# Fitting a minibinder to an acyl carrier protein

Our target is an acyl carrier protein from Actinomycetes, one of the small proteins that hold growing acyl chains during biosynthesis. The site is mostly helical, running from Ile34 to Ile48 and from Asp61 to Phe69, and mixes nonpolar side chains with serines and acids.

Target sequence: MAVEVSADQVRDAVKAYLGRFLDDMDGMEDVDLISGGLLDSLVAVQLIDFIQNRFGVTVDDEDLEIANFDSVNRVVAFVERKRGRA

Starting binder, 91 residues: MSEEERRRIVLERFIEAARRFVEGFDSGEPSEEELEKLADEIERYFELADDLDDSYFSDFLQMFRELREKRNFSLLRFLLEIFLINLENLQ

The two are predicted to dock like this:
Amino acid sequence: MAVEVSADQVRDAVKAYLGRFLDDMDGMEDVDLISGGLLDSLVAVQLIDFIQNRFGVTVDDEDLEIANFDSVNRVVAFVERKRGRA
Amino acid sequence: MSEEERRRIVLERFIEAARRFVEGFDSGEPSEEELEKLADEIERYFELADDLDDSYFSDFLQMFRELREKRNFSLLRFLLEIFLINLENLQ
Repeated sequence: MAVEVSADQVRDAVKAYLGRFLDDMDGMEDVDLISGGLLDSLVAVQLIDFIQNRFGVTVDDEDLEIANFDSVNRVVAFVERKRGRA
Repeated sequence: MSEEERRRIVLERFIEAARRFVEGFDSGEPSEEELEKLADEIERYFELADDLDDSYFSDFLQMFRELREKRNFSLLRFLLEIFLINLENLQ
């Protein structure tokens, strides 16, 4: 298997990272993080850097839309798109 | 003019400048010179708000300055858009 990191593993890593800033991430995979006011702008930008470094993907200028990062599951879908379809 | 009124005016002008940065970036391809002028205005007004002794504003301004130095205007636009959402949630 050439792909070592599953969508579930991506999800777990994203939840672990966000758990540093938010209380209990259990059951919050579809909660609106940015538009819902849970992440401030500083943490949201830090999340972009985390995604690039942890998963080896590039976030291009046109990718910088809140909808791509507004929930754990949206982040997972974004990472899968950039990784699986590169 | 009272101190409270001055701070409100500063905040209102900061918000307007931030919105112009985000909207200008989204609507077309504004020149880097125009983006730099808006960034100067934003930084000046935000520095006045930083006198409120709030560590979040201090960290935000540091990030803002780093992105300006790198000329990463798309990420700067992303930062500002989310900041505006955060401000609306605080009202």

Every structure and binding effect here is a prediction, not a measurement, and could be mistaken.

## Helix 4 and its neighbors

We begin with Y56F, F78A and I82K. The binder's Tyr56 touches target Asp40 and hydrogen-bonds to Ser41. Binder Phe78 sits among target Ala44, Ile48, Leu64, Ile66 and Phe69, while binder Ile82 meets target Ile34, Ser41, Ala44 and Ile66. Relative to the start, these swaps seem to strongly disfavor complex formation in the model. No reliable placement emerges, plausibly because a large ring is gone and a charge faces nonpolar surface.

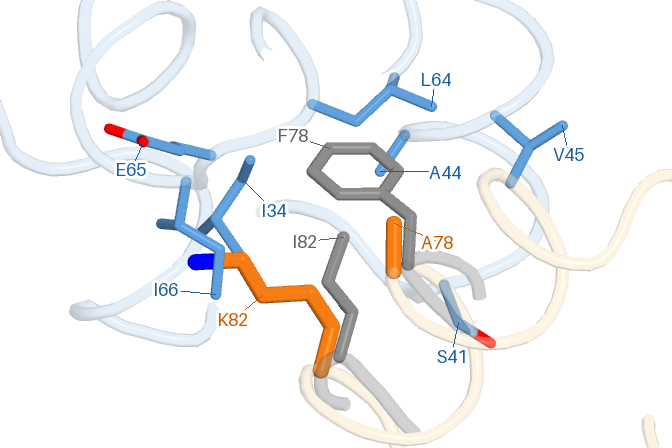
I82K and F78A overlaid on the earlier pose near target Ile34, Ala44 and Ile66, with old side chains gray, new ones orange and target residues blue. These views use one predicted model apiece and draw its polar contacts as dashes; some don't hold up in repeat predictions, and the text doesn't count them.

Next come S74T, F78S and E81Y. Besides Phe78, these replace the binder's Ser74, hydrogen-bonded to target Asp61, and Glu81, which rests against target Ile66. Here is the call: predicted binding is far down. Thr74 grazes target Val59, Tyr81 meets target Glu65, and Ser78 only brushes the nonpolar patch, which it is probably too small and polar to cover.

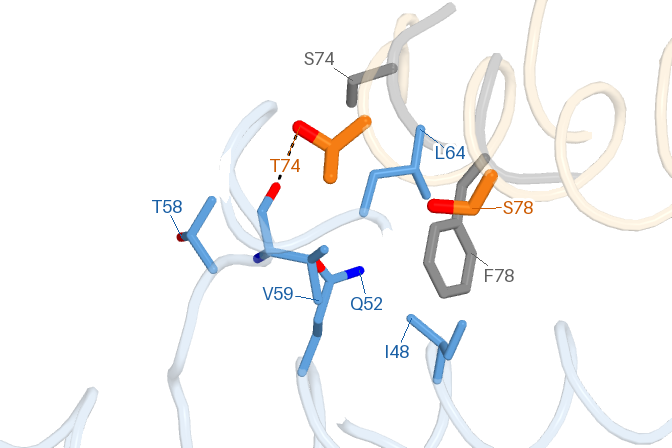
F78S and S74T near target Ile48, Val59 and Leu64, with the old binder overlaid on the new pose.

Now take S74G, L75A, L79R and E81D. The binder's Leu75 covers target Val45 and Leu64, and its Leu79 covers target Ser41 and Val45. After these swaps, the computed affinity is much lower. Arg79 hydrogen-bonds to target Ser41 and Asp81 keeps target Ile66, but Gly74 and Ala75 scarcely reach target Leu64, and binder Met63 loses target Leu42 and Val45. The new bonds apparently cannot repay the lost packing.

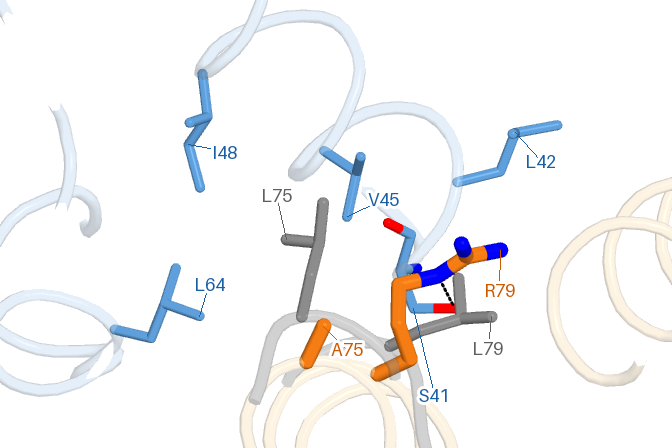
L79R and L75A with target Ser41, Val45 and Leu64.

Another mutant combines Y56M, L79D, F83L and I85R. The binder's Phe83 skims target Ser41, and its Ile85 skims target Ile34, Ser35 and Ile66. With these swaps, predicted binding weakens. Met56 drops out of contact, Leu83 stays marginal and Arg85 leans on target Ile66. Asp79 bonds to target Ser41 but puts a charge against Val45, which may be costly.

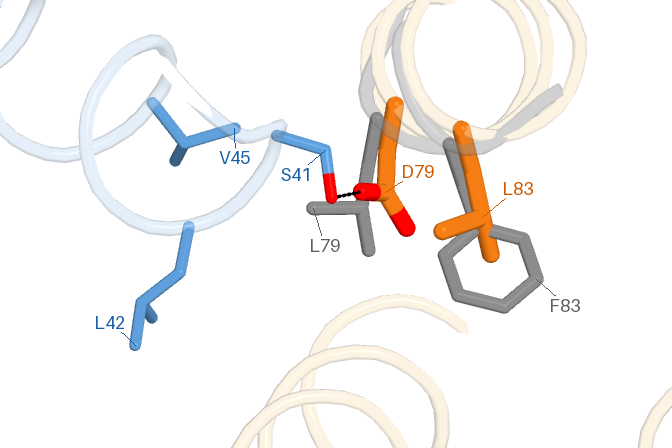
L79D and F83L with target Ser41, Leu42 and Val45.

Consider R77V, F78L, I82L and N86V. The binder's Arg77 just reaches target Leu64, and its Asn86 hydrogen-bonds to the backbone of target Leu39 and Ser41. In this binder, the swaps sharply reduce predicted binding, leaving no trustworthy pose. Valine cannot make those side-chain bonds, and leucine may be a poor substitute for a flat ring.

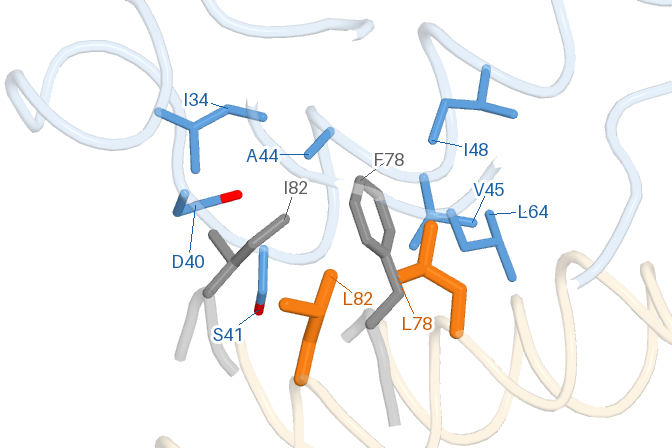
F78L and I82L with target Ile34, Ala44, Ile48 and Leu64.

F78Q, E81R and I82S replace the binder residues surrounding target Ile66. This mutant is likely a far poorer binder than the best design so far, still our starting sequence. The model cannot place it with confidence, perhaps because polar groups now face nonpolar surface.

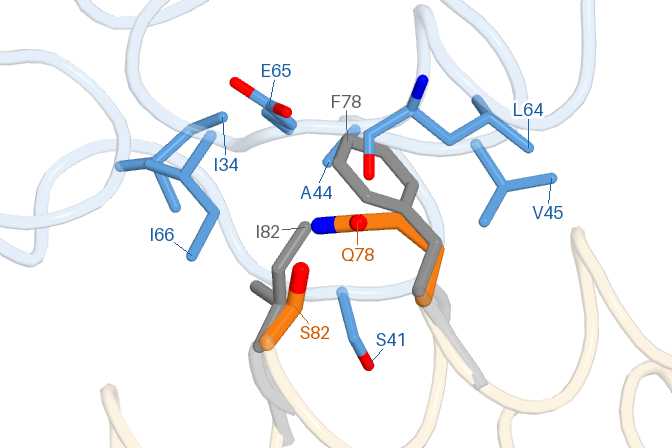
F78Q and I82S overlaid on the earlier pose near target Ala44, Leu64 and Ile66.

F78I, I85F and N86K change the binder's central ring, its light contact near target Ile34, and its backbone-bonding asparagine. Relative to the best design so far, they seem to strongly disfavor the modelled complex. The pose is again uncertain, though we might suspect that nonpolar character alone is insufficient at position 78.

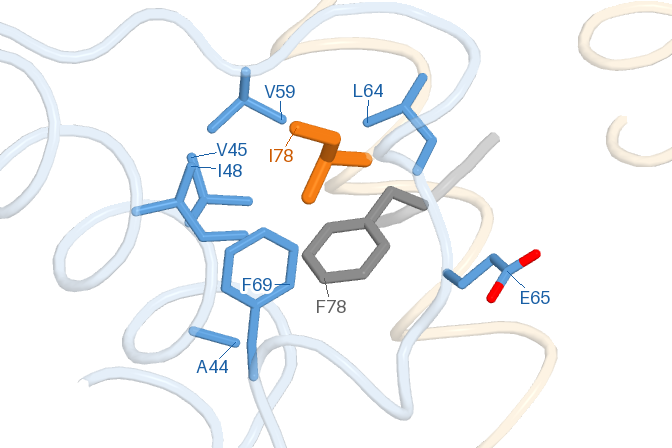
F78I with target Ile48, Leu64 and Phe69.

Now R68V, S74A, L79F and I82V. The binder's Arg68 lies off the interface, Ser74 bonds to target Asp61, and Leu79 and Ile82 flank target Ser41. The call: predicted binding is up, and we carry all four swaps forward. Val68 stays out of contact, and Ala74 touches target Asp61 without the bond. Phe79 extends to target Leu42, while Val82 trades target Ile66 for Asp40. The backbone at binder 79 and 83 bonds to target Ser41, and binder Asn89 bonds to the backbone of target Ser35. A larger ring beside a smaller neighbor may fit more snugly, though no swap is tested alone.

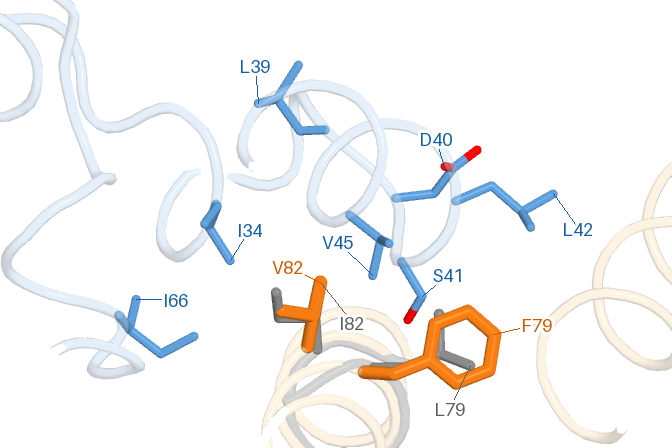
I82V and L79F with target Ile34, Ser41, Leu42 and Val45.

## The helix 3 flank and the central patch

Our next mutant carries D59E, F60Y and F78Q. The binder's Asp59 and Phe60 lightly touch target Leu42, Phe60 also brushes Ser41, and Phe78 occupies its nonpolar patch. After these swaps, the expected affinity is far lower. No dependable pose appears, and losing the ring at 78 is the likeliest cause.

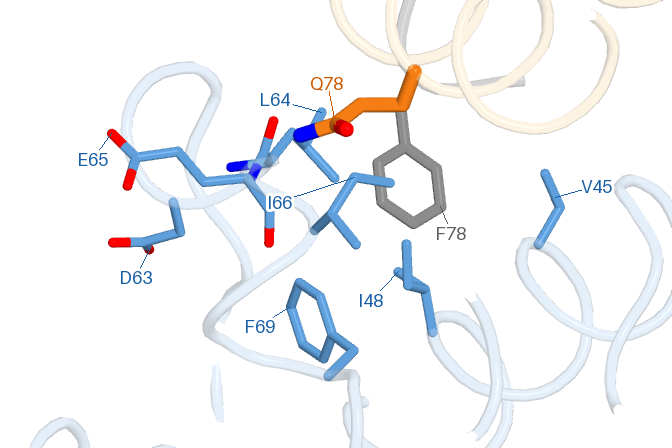
F78Q overlaid on the earlier pose near target Ile48, Leu64 and Phe69.

Then come R77Y, F78E and N89Q, replacing the binder's glancing contact with target Leu64, its central ring, and its bond to target Ser35. With them, predicted binding weakens greatly. The model settles on no placement; burying a carboxylate among nonpolar side chains would be expensive.

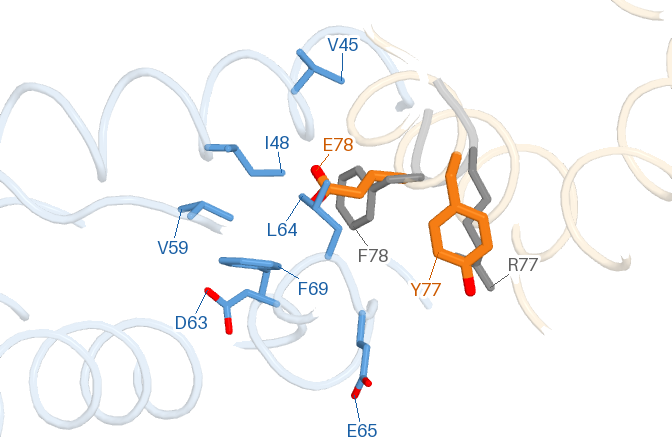
F78E and R77Y overlaid on the earlier pose near target Ile48, Leu64 and Glu65.

Take L38M and Y56F. The binder's Leu38 is away from the target, while its Tyr56 now lies against target Asp40 and Leu42. In this binder, the pair boosts predicted binding, and we keep both. Neither new residue holds a lasting contact. Instead, binder Phe60 takes over target Asp40 and Leu42, binder Val82 reaches target Ile66, and the backbone bonds from binder 79 and 83 disappear. Repacking may help, but the contacts give no clear explanation.

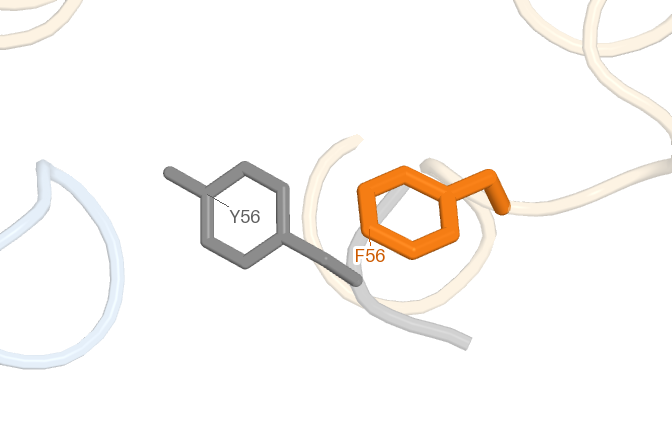
Y56F, with the old binder overlaid on the new pose and no target residue near enough to draw.

L75A, F78H and N86D alter the binder's cover over target Val45 and Leu64, its central ring, and its bonds to the backbone of target Leu39 and Ser41. This is likely a poorer binder than the best design so far. Ala75 hardly reaches target Leu64, and Asp86 bonds to target Ser41 but not Leu39. His78 retains only target Leu64 and Ile66, suggesting that a smaller, polar ring only partly replaces phenylalanine.

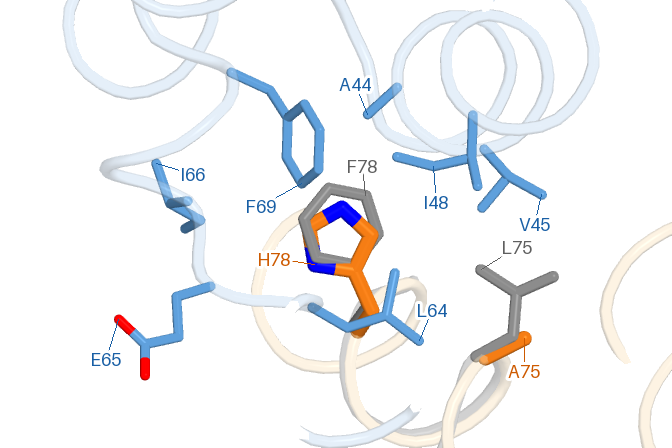
F78H and L75A with target Val45, Leu64 and Ile66.

## The rim and the supporting scaffold

We turn to D53A, L84I and N89L. The binder's Asp53 and Leu84 are off the interface, and its Asn89 bonds to the backbone of target Ser35. Relative to the best design so far, these swaps seem to favor the modelled complex, so they stay. Ala53 and Ile84 remain out of contact, and Leu89 skims the target from Ile34 to Gly37. Binder Phe56 replaces Phe60 against target Asp40 and Leu42, and binder Phe79 regains Leu42. The gain may be indirect.

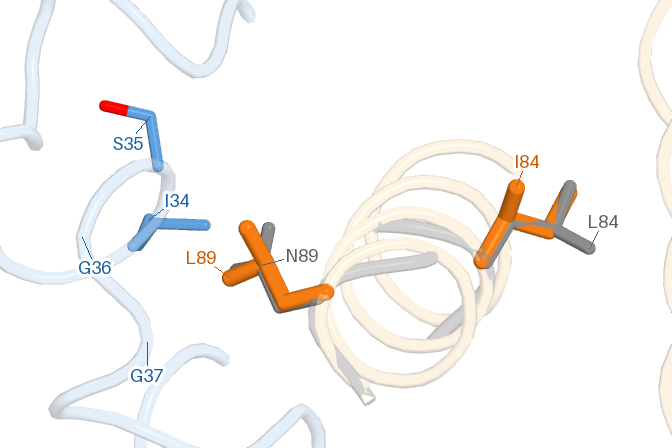
N89L and L84I with target Ile34, Ser35, Gly36 and Gly37.

Next are D51E, at a binder loop position clear of the target, and E81Q, where the glutamate now only grazes target Ile66. Here the call is that predicted binding is flat, and we adopt neither. Gln81 rests more fully on target Ile66, and binder Phe60 takes Phe56's place again, apparently an even trade.

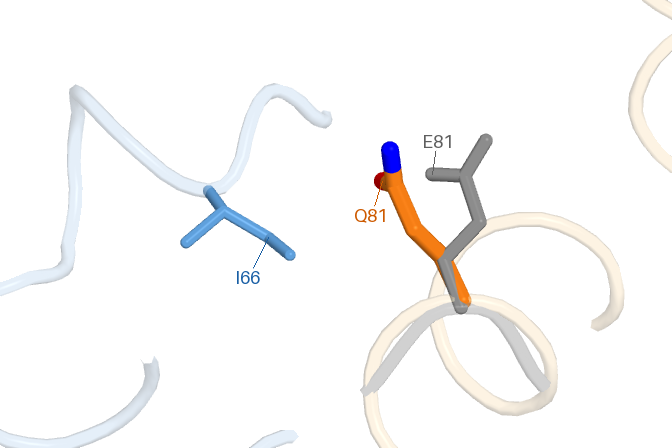
E81Q with target Ile66.

R13K, F14L and E43R change residues in binder helices 1 and 2 that do not engage the target. Afterward, the computed affinity is about the same, so we leave them behind. The replacements also stay out of contact, which may explain the tolerance.

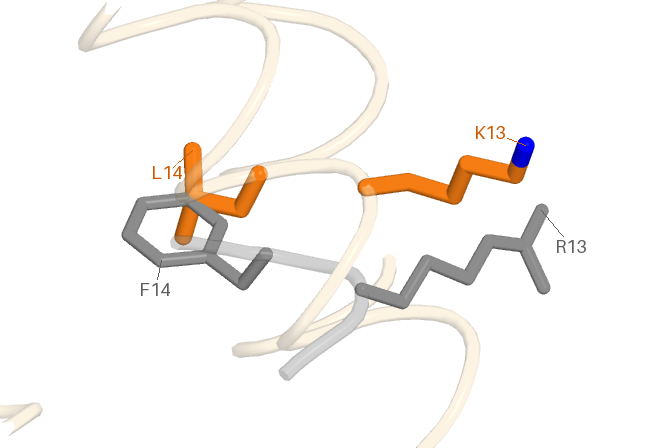
R13K and F14L, with no target residue near enough to draw.

E81Y and L89F replace the binder's light contacts with target Ile66 and with Ile34 through Gly37. With this pair, predicted binding weakens. Tyr81 lies against target Ile66 and Phe89 against target Ser35, Gly36 and Gly37, while binder Phe79 loses target Leu42. Bulk at the rim may disturb the central fit.

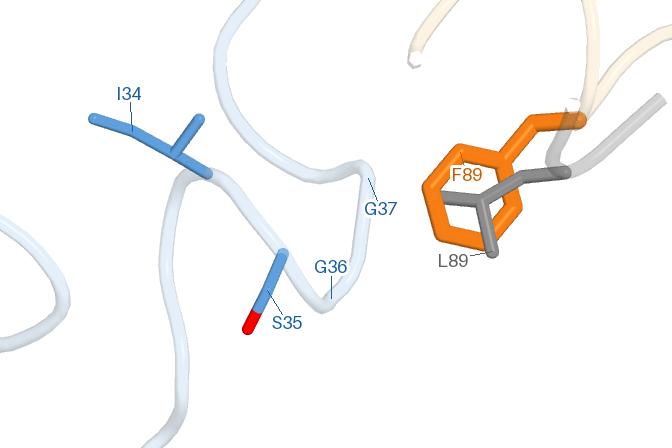
L89F with target Ile34, Ser35, Gly36 and Gly37.

E23A, D26N and L87V all change binder residues outside the interface. In this binder, they reduce predicted binding. The replacements make no lasting contact either, and binder Ile85 loses target Ile34, which hardly explains the result by itself.

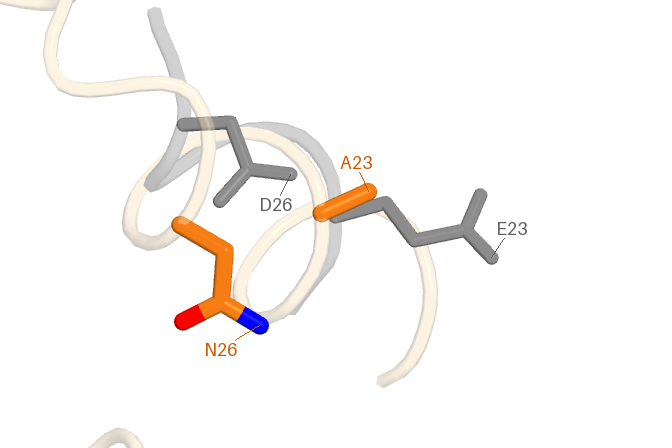
E23A and D26N, with no target residue near enough to draw.

E29K and L90S alter a binder loop and the tip of helix 4, neither engaging the target. This mutant is likely on par with the best design so far, and is not kept. Both positions remain out of contact, so they probably contribute little.

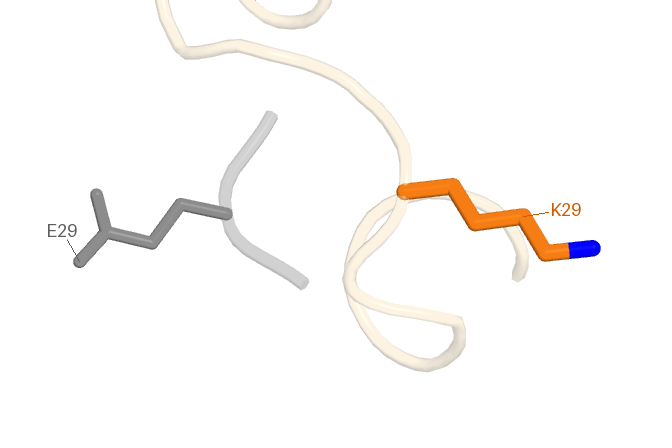
E29K, with the old binder overlaid on the new pose and no target residue near enough to draw.

## What this target wants

The best design overall carries L38M, D53A, Y56F, R68V, S74A, L79F, I82V, L84I and N89L. It is predicted to bind far better than the start, with a confidently modelled interface.

Final sequence: MSEEERRRIVLERFIEAARRFVEGFDSGEPSEEELEKMADEIERYFELADDLADSFFSDFLQMFRELVEKRNFALLRFFLEVFIINLELLQ

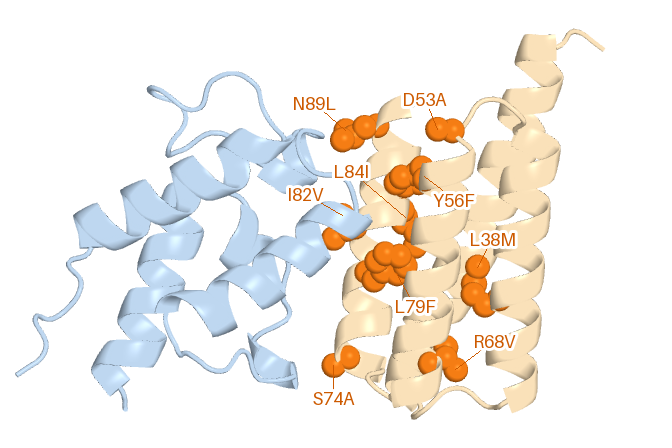
The final complex, with the target pale blue, the binder pale orange and side chains changed from the start as orange spheres.

The predictions favor a nonpolar face on binder helix 4, centered on Phe78 against target Ala44, Ile48, Leu64, Ile66 and Phe69. Every mutant replacing that ring fares worse, although each also carries other swaps. Around it, they favor binder Leu75 over target Val45 and Leu64, aromatic Phe79 over target Ser41, Leu42 and Val45, and compact Val82 between target Ile34 and Ala44.

Binder Asn86 supplies the polar anchor to the backbone of target Leu39 and Ser41. On binder helix 3, Met63 and a phenylalanine at 56 or 60 cover target Leu42. The starting hydrogen bonds from binder positions 56 and 74 appear dispensable.

The predictions argue against shrinking binder positions 75 or 78, putting charge at 78, 79 or 82, and adding rings at 81 and 89 together. For this target, they favor a well-fitted nonpolar core over simply making more contacts.